Engineer: The surface in question belongs to a cupin domain-containing protein from a Poribacteria bacterium, and a nanobody covers it.

Target sequence: MAENLMEEAESAASGRASLTLARGHELTVVLVALKANNVLEEHPAPAAATVITLSGSIIFTTSADKITMEQGEGVAFTGDVLHSVYASEDSAFLVVIGGKQPG

Starting nanobody: EVQLVESGGGLVQAGGSLRLFCAASGFTVSDNDVAWLRQAPGKRREWVALIWDSGRLYYADSVKDRFTISRDNAKNTVSLQMNSLKPEDTAIYFCARQDDLGVDLWGQGTQVTVSS

Modelled complex:
């Protein structure tokens, strides 16, 4: 699954491919493949979220932090936090997004 | 076809106001996250404002209390009201749609120039 997604990322202009593994009212899980030297551009988090590196090495960046995350390492952050992800090598990671809470 | 088209840009004096419009086609603004970003010459593109599909709002600190994002579901548009404009607000303003991983659709941009 991750290897097929990486092949898809290799042929994409963005160097990225993703697959939604779960989508529910209270949880979304997305598998992302990102080719080396490509970036998931800075954007605000839709809700509280966690990023977990499954393979490779990524750099997770916010205004306050810059964290290198290798296999098995993860970070959690709240909604609205601007963040980006840079792949220093071919990488696969999970994005786990909590549900959007009313009010 | 799926697209975003910006309008309302122009030249305005510092302290003035301007309203930008973003018309969406091929999807419904109320069901999507829609944002304004801007890029000044020689600088990186930065987030300005976002309206989530839920109606929740996000603003960059630099524009908070001066800019207001809103949507008109009947016209399928998102707008950005910009008040108390400063020369540093000069930029190309882009309408964008995002998914869970960031922007997946860009408009072509509209120029805003604030003269001192």
């Amino acid at each position: 699954m991750a290897e097929n997604l990486m092949e898809e990322a290799e042929s994409a202009a963005s160097g990225r491919a993703s697959l939604t593994l779960a989508r529910g009212h209270e949880l979304t899980v997305v598998l992302v493949a990102l080719k080396a030297n490509n970036v998931l551009e800075e954007h605000p988090a839709p809700a509280a979220a966690t990023v977990i590196t499954l393979s490779g090495s990524i750099i997770f960046t916010t205004s306050a932090d810059k964290i290198t995350m290798e296999q098995g390492e993860g970070v959690a952050f709240t909604g609205d936090v601007l963040h980006s992800v840079y792949a220093s090598e071919d990488s696969a990671f999970l994005v786990v997004i909590g549900g959007k809470q009313p009010g | 076809e799926v697209q975003l088209v910006e309008s309302g840009g122009g030249l305005v004096q510092a302290g003035g106001s301007l309203r930008l419009f973003c018309a969406a086609s091929g999807f419904t603004v109320s069901d999507n996250d829609v944002a304004w970003l801007r890029q000044a010459p020689g600088k990186r593109r930065e987030w300005v404002a976002l309206i989530w599909d839920s109606g929740r709002l996000y603003y960059a600190d630099s524009v908070k209390d001066r800019f207001t994002i809103s949507r008109d579901n009947a016209k399928n548009t998102v707008s950005l009201q910009m008040n108390s404009l400063k020369p540093e607000d000069t930029a190309i303003y882009f309408c964008a749609r995002q998914d869970d991983l960031g922007v997946d659709l860009w408009g072509q941009g509209t120029q805003v120039t604030v003269s001192s």

What does that surface offer?

Analyst: A ridge from E42 to P46, a hydrophobic patch of V32, L40 and V95, and charges at R23, D80 and K100. The binder's framework W47 and CDR2 meet the ridge, while CDR3 reaches the patch and R23. Numbering is sequential along each chain, not an antibody scheme. Every structure and outcome here is predicted, not measured.

Engineer: Call the best design so far the template. Does the binder edit R56->G give tighter binding?

Analyst: No, predicted binding is weaker. In CDR2, R56 hydrogen-bonds to the backbone of the target's P46 and forms a salt bridge with D80. Glycine has no side chain for either job, and the candidate has no reliable placement.

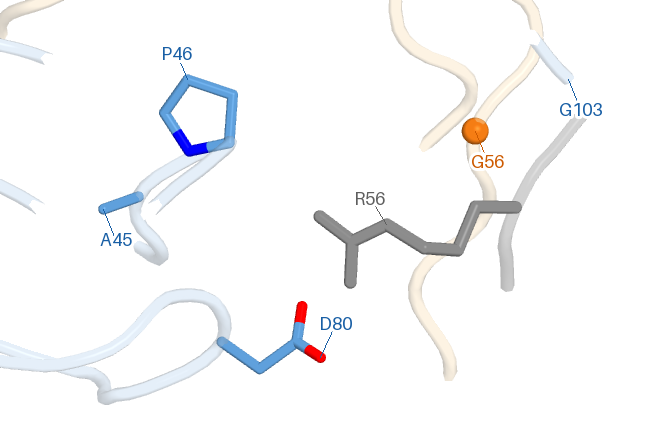
R56->G near target A45, P46, D80 and G103, with the old side chain gray, the new one orange and target residues blue. Dashes in these pictures mark polar contacts in a single prediction; a bond that most other predictions lack is treated as absent in the text.

Engineer: How does R56->L compare with the template?

Analyst: It probably underperforms. Leucine supplies bulk but no charge or side-chain hydrogen bond, and the binding position is uncertain.

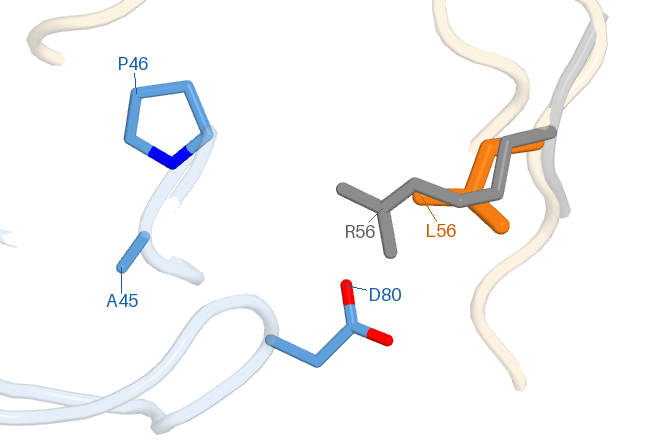
R56->L laid onto the earlier pose, near target A45, P46 and D80.

Engineer: Does L101->T make the association less stable?

Analyst: Yes, in the prediction. L101, in CDR3, rests against the target's V32, L40 and V95, and its backbone hydrogen-bonds to R16. Shorter, more polar threonine likely covers that patch poorly, though no dependable pose confirms this.

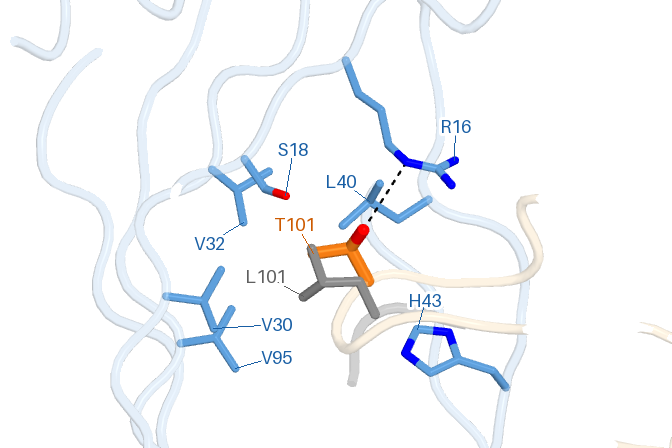
L101->T near target R16, V32, L40 and V95.

Engineer: Does R56->N loosen the binder's hold?

Analyst: Yes, the predicted hold is reduced, and the docking is unsettled. Asparagine can donate hydrogen bonds, but lacks the reach and charge that arginine brings to the target's P46 and D80.

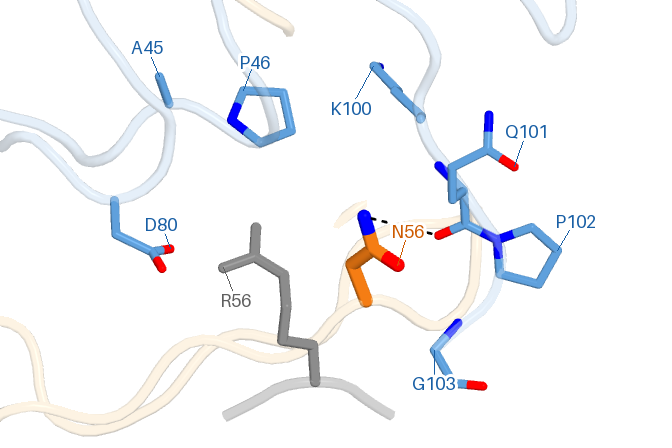
R56->N near target A45, P46 and D80.

Engineer: Does L101->F bind more tightly?

Analyst: No, it is expected to bind more weakly, with no trustworthy pose. Phenylalanine is hydrophobic too, so the target's patch may select for shape, preferring branched leucine to a large, flat ring.

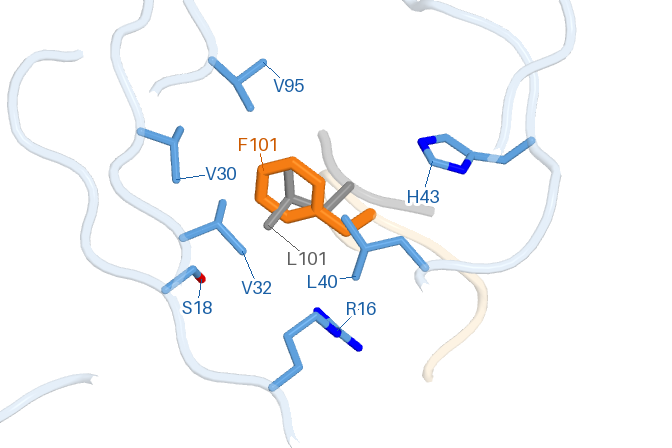
L101->F near target V32, L40 and V95.

Engineer: How does Y58->N/L101->K fare?

Analyst: It probably falls far below the template. The binder's Y58, in CDR2, lies against the target's D80 and L82. Asparagine removes that ring, while lysine brings a charge to the hydrophobic patch. The complex is poorly defined, and I cannot divide the blame.

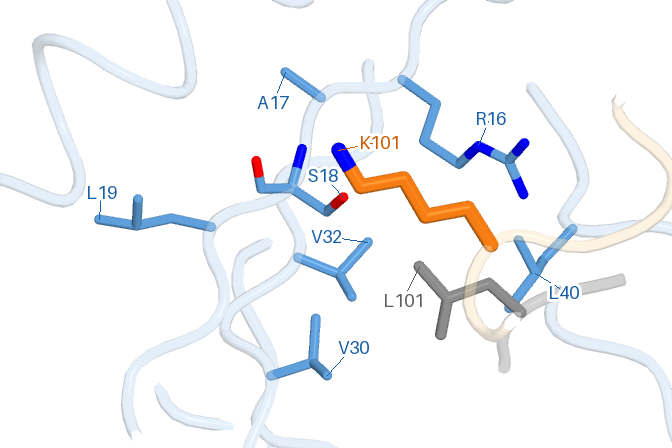
L101->K laid onto the earlier pose, near target R16, V32 and L40.

Engineer: Is the association less stable with R56->S?

Analyst: Yes, predicted stability drops, and the binder's position is unclear. Like glycine, leucine and asparagine, serine is neutral and shorter than arginine, suggesting that the target's P46 and D80 favor a long, positive donor.

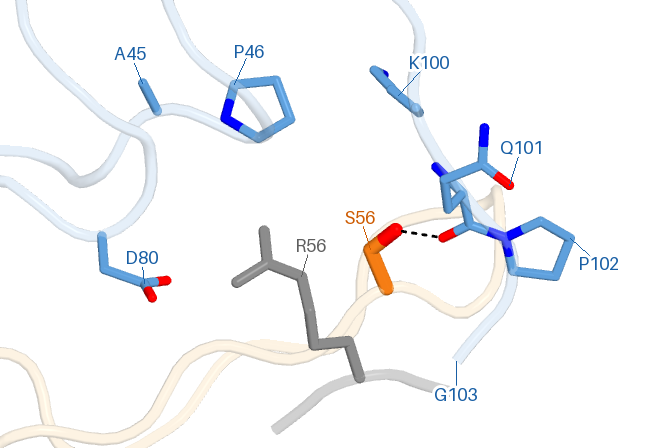
R56->S near target A45, P46 and D80.

Engineer: Is the hold reduced by W52->M?

Analyst: Yes, the modelled hold weakens. The CDR2 tryptophan lies along the target's P44, A45 and P46. Prolines stack well against aromatic faces, which flexible methionine lacks. That is a plausible reason, but no clear pose emerges.

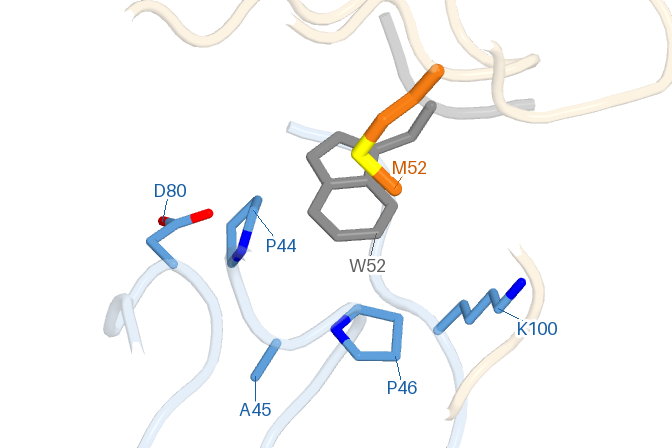
W52->M near target P44, A45 and P46.

Engineer: Does D33->W tighten binding?

Analyst: Yes, predicted binding is far tighter. In CDR1, D33 forms a salt bridge with the target's K100, whereas tryptophan packs against both K100 and P46. The binder's D53 also loses its bridge to K100, but W52 gains a hydrogen bond to D80, and Q98 now contacts H43 and bonds to the P44 backbone. Broad packing seems worth more here than exposed charge pairs. This becomes the template.

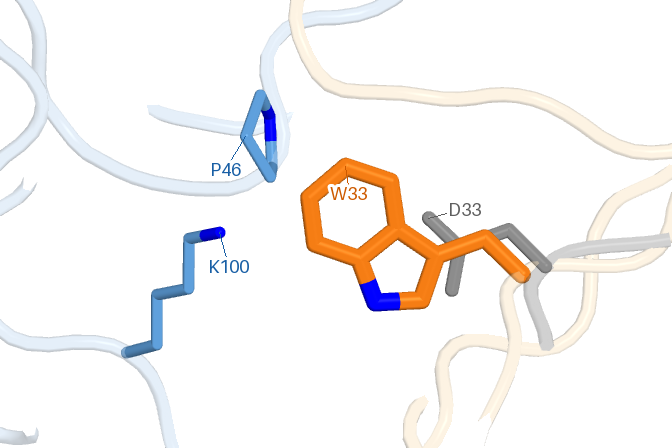
D33->W near target P46 and K100.

Engineer: How does W52->Y/Q98->S measure up?

Analyst: It probably outperforms the template. Tyrosine keeps the contact with the target's P46 but gives up P44, A45 and the bond to D80. In CDR3, serine drops glutamine's contacts with H43 and P44. Meanwhile the binder's Y58 gains P44, and D100 gains a backbone hydrogen bond to H43 while leaving V30. Smaller side chains may let their neighbors settle, but neither edit can be credited alone. Both carry forward.

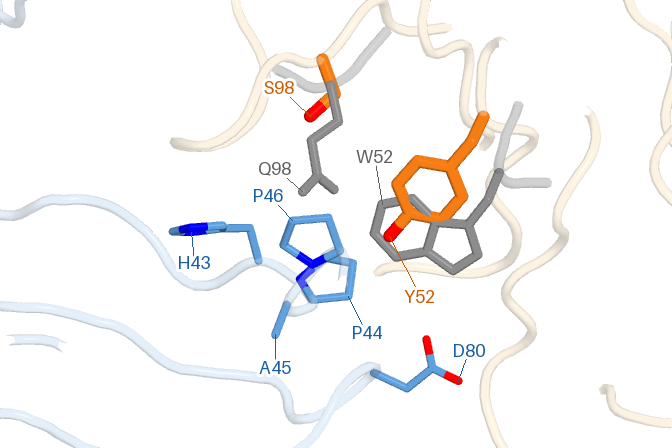
W52->Y/Q98->S near target H43, P44, A45, P46 and D80.

Engineer: Does D100->P destabilize the association?

Analyst: Yes, the predicted association is far less stable. Proline retains this CDR3 position's backbone bond to the target's H43 and its packing on I97, and the binder's L101 regains its backbone bond to R16. What disappears is the salt bridge to R23, so that pair probably matters greatly, although proline may also strain the loop.

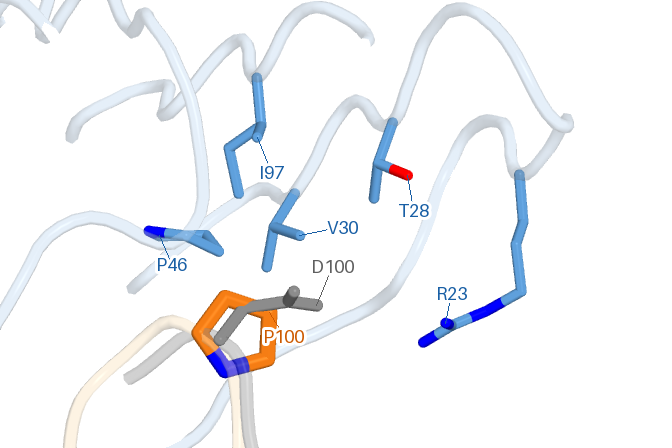
D100->P near target R23, V30 and I97.

Engineer: Does L101->F/G102->D weaken the hold?

Analyst: Yes, the computed hold is greatly reduced, with no credible docking. The binder's L101 sits on the target's V32 and L40, and G102 only grazes H43. Phenylalanine already fared worse alone on an earlier template. Aspartate might add crowding or restrict CDR3, but its share is unknown.

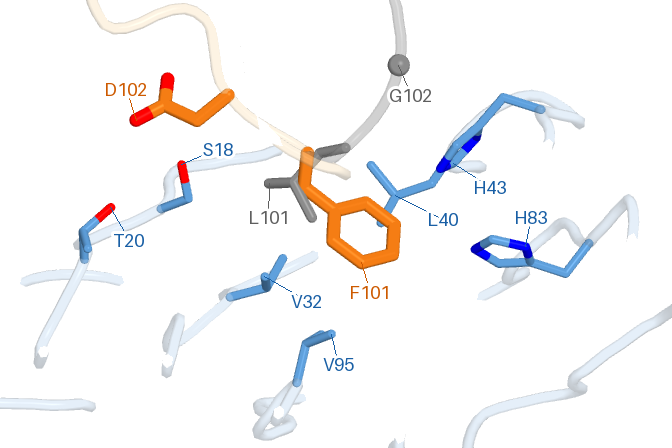
L101->F/G102->D near target V32, L40 and H43.

Engineer: Is binding tighter with Y52->F?

Analyst: No, predicted binding is far weaker, and the pose becomes uncertain. Only a hydroxyl is removed, and tyrosine's packing on the target's P46 does not explain so large a loss. An aromatic ring alone is evidently insufficient.

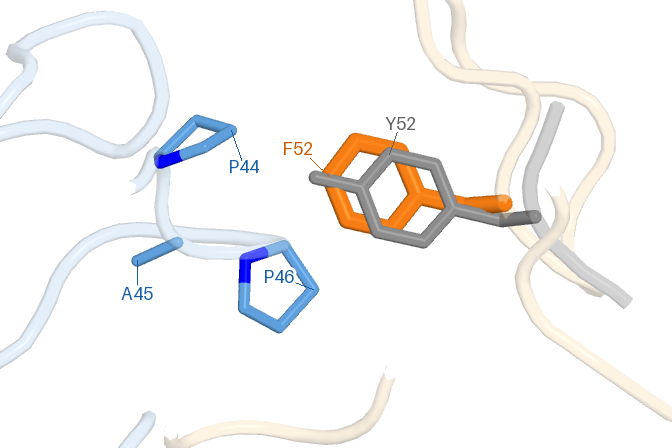
Y52->F near target P44, A45 and P46.

Engineer: Where does Y58->L stand against the template?

Analyst: Probably far below it. Leucine still touches the target's P44 and D80, as tyrosine does, but the binder's R56 loses its hydrogen bond to the P46 backbone. The ring may help position that arginine, so keeping the same partners need not preserve the fit.

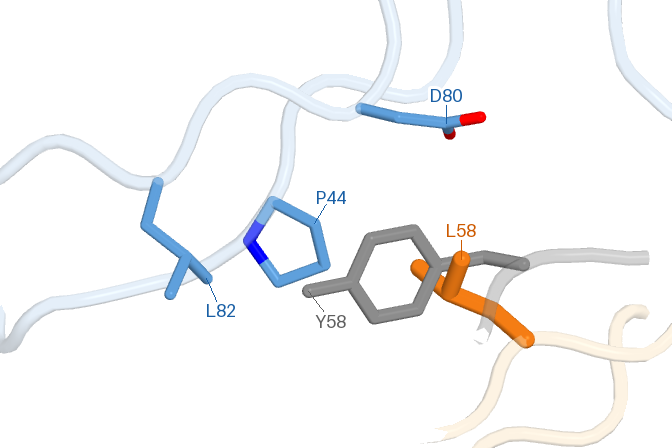
Y58->L near target P44, D80 and L82.

Engineer: Does D53->S lower the stability of the association?

Analyst: No, it is predicted to become more stable. This CDR2 aspartate has no lasting target contact in the template, and serine merely brushes P102 and G103 at the end of the target chain. But the binder's W33 and Y52 now pack against P102, and W33 hydrogen-bonds to the G103 backbone. Removing an acid plausibly lets that tail approach. This is the new template.

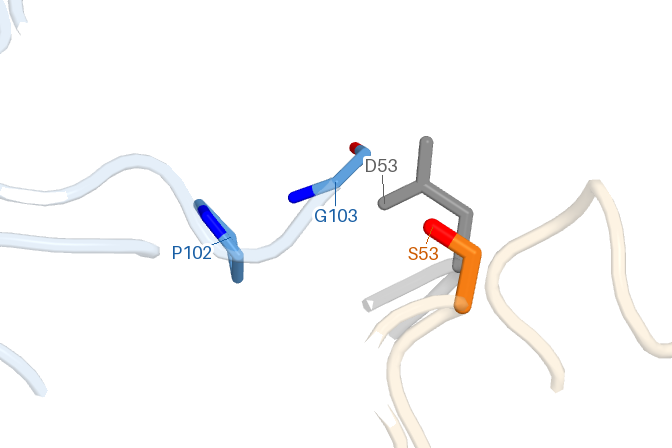
D53->S near target P102 and G103.

Engineer: Does S53->E reduce the hold?

Analyst: Yes, the expected hold is weaker. Glutamate only skims the target's G103. The binder also loses W33's bond to G103, S54's bond to the P102 backbone and R56's packing on P102. Both acids trail serine here, perhaps through bulk or repulsion from the chain's terminal carboxylate.

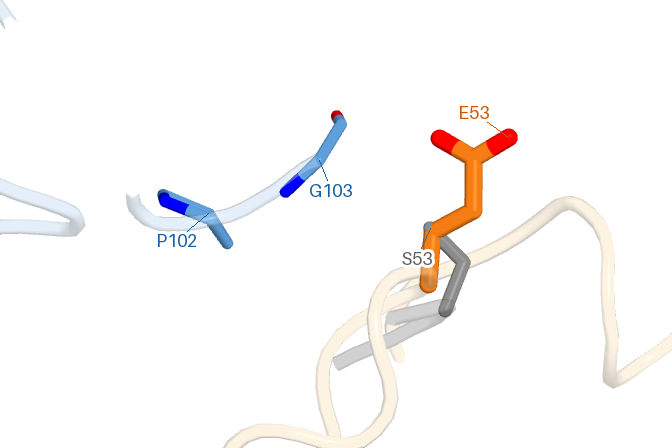
S53->E near target P102 and G103.

Engineer: Does Y52->I bind more tightly?

Analyst: No, binding is predicted to be far weaker, without a settled pose. Tyrosine now contacts both P46 and P102 of the target. Isoleucine, like methionine and phenylalanine, lacks the combination of a ring and a polar group that tyrosine and tryptophan share, which may be what this position needs.

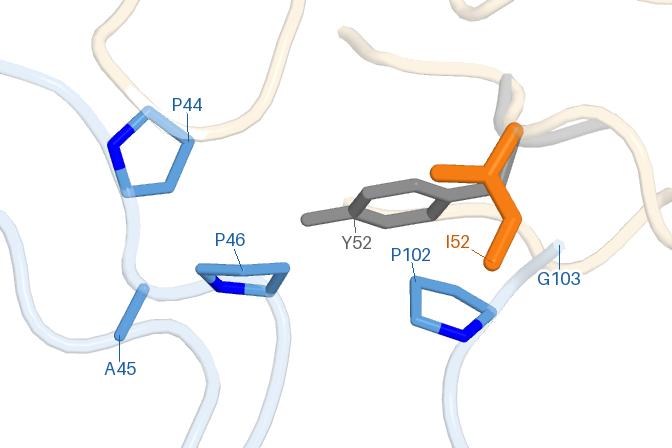
Y52->I laid onto the earlier pose, near target P46 and P102.

Engineer: How does R56->Y/L101->N compare?

Analyst: It probably underperforms by a wide margin. Tyrosine replaces the arginine that bonds to the target's P46 and leans on P102, while polar asparagine replaces the leucine on V32 and L40. The candidate cannot be placed reliably, and either edit or both could be responsible.

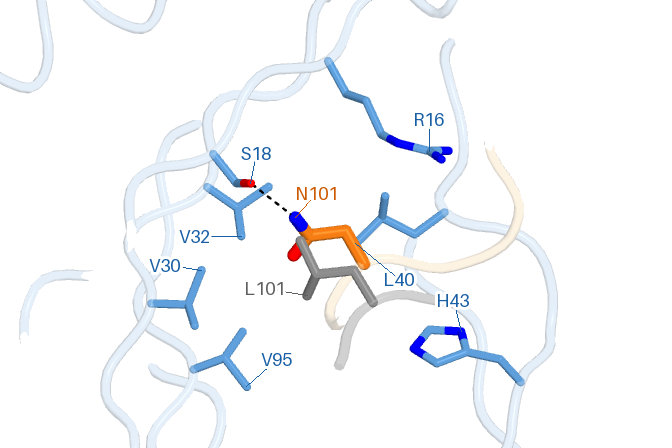
L101->N near target V32, L40 and V95.

Engineer: Does Y58->D make the association less stable?

Analyst: Yes, far less stable in the prediction, with the docking unresolved. Aspartate removes the ring lying against the target's P44 and D80, and could repel D80. Neutral leucine also fared badly, so losing the ring may be enough.

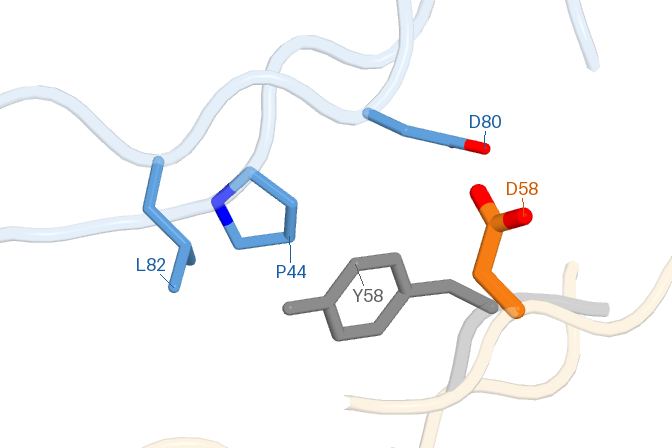
Y58->D laid onto the earlier pose, near target P44, D80 and L82.

Engineer: Which design comes out best?

Analyst: The one carrying D33->W/W52->Y/D53->S/Q98->S. It is predicted to bind far better than the starting nanobody, with a confidently modelled interface.

Final sequence: EVQLVESGGGLVQAGGSLRLFCAASGFTVSDNWVAWLRQAPGKRREWVALIYSSGRLYYADSVKDRFTISRDNAKNTVSLQMNSLKPEDTAIYFCARSDDLGVDLWGQGTQVTVSS

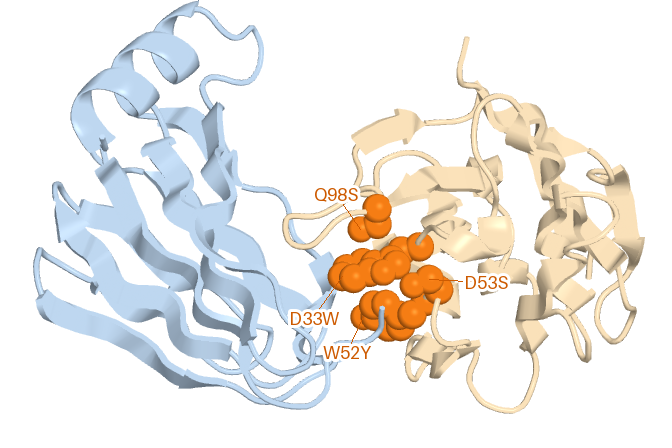
The whole final complex, with the target pale blue, the binder pale orange and side chains that differ from the start as orange spheres.

Engineer: What does this target want from a binder?

Analyst: The predictions favor aromatic side chains around its prolines: binder W33 and Y52 against P46 and P102, and Y58 against P44 and D80. Framework W47, never varied, covers H43, P44 and L82 and bonds to the E42 backbone.

They also favor arginine at binder position 56 to bond to the P46 backbone, aspartate at 100 to pair with R23, and leucine at 101 to fit V32 and L40. A small, neutral serine at 53 appears to let W33 and S54 bond to the target's tail, though that chain end may differ if this sequence is one domain of a longer protein. Serine at 98 is supported only together with Y52.

They argue against acids at 53, purely hydrophobic replacements at 52, losing the ring at 58, neutral substitutes at 56, proline at 100, and polar or aromatic side chains at 101.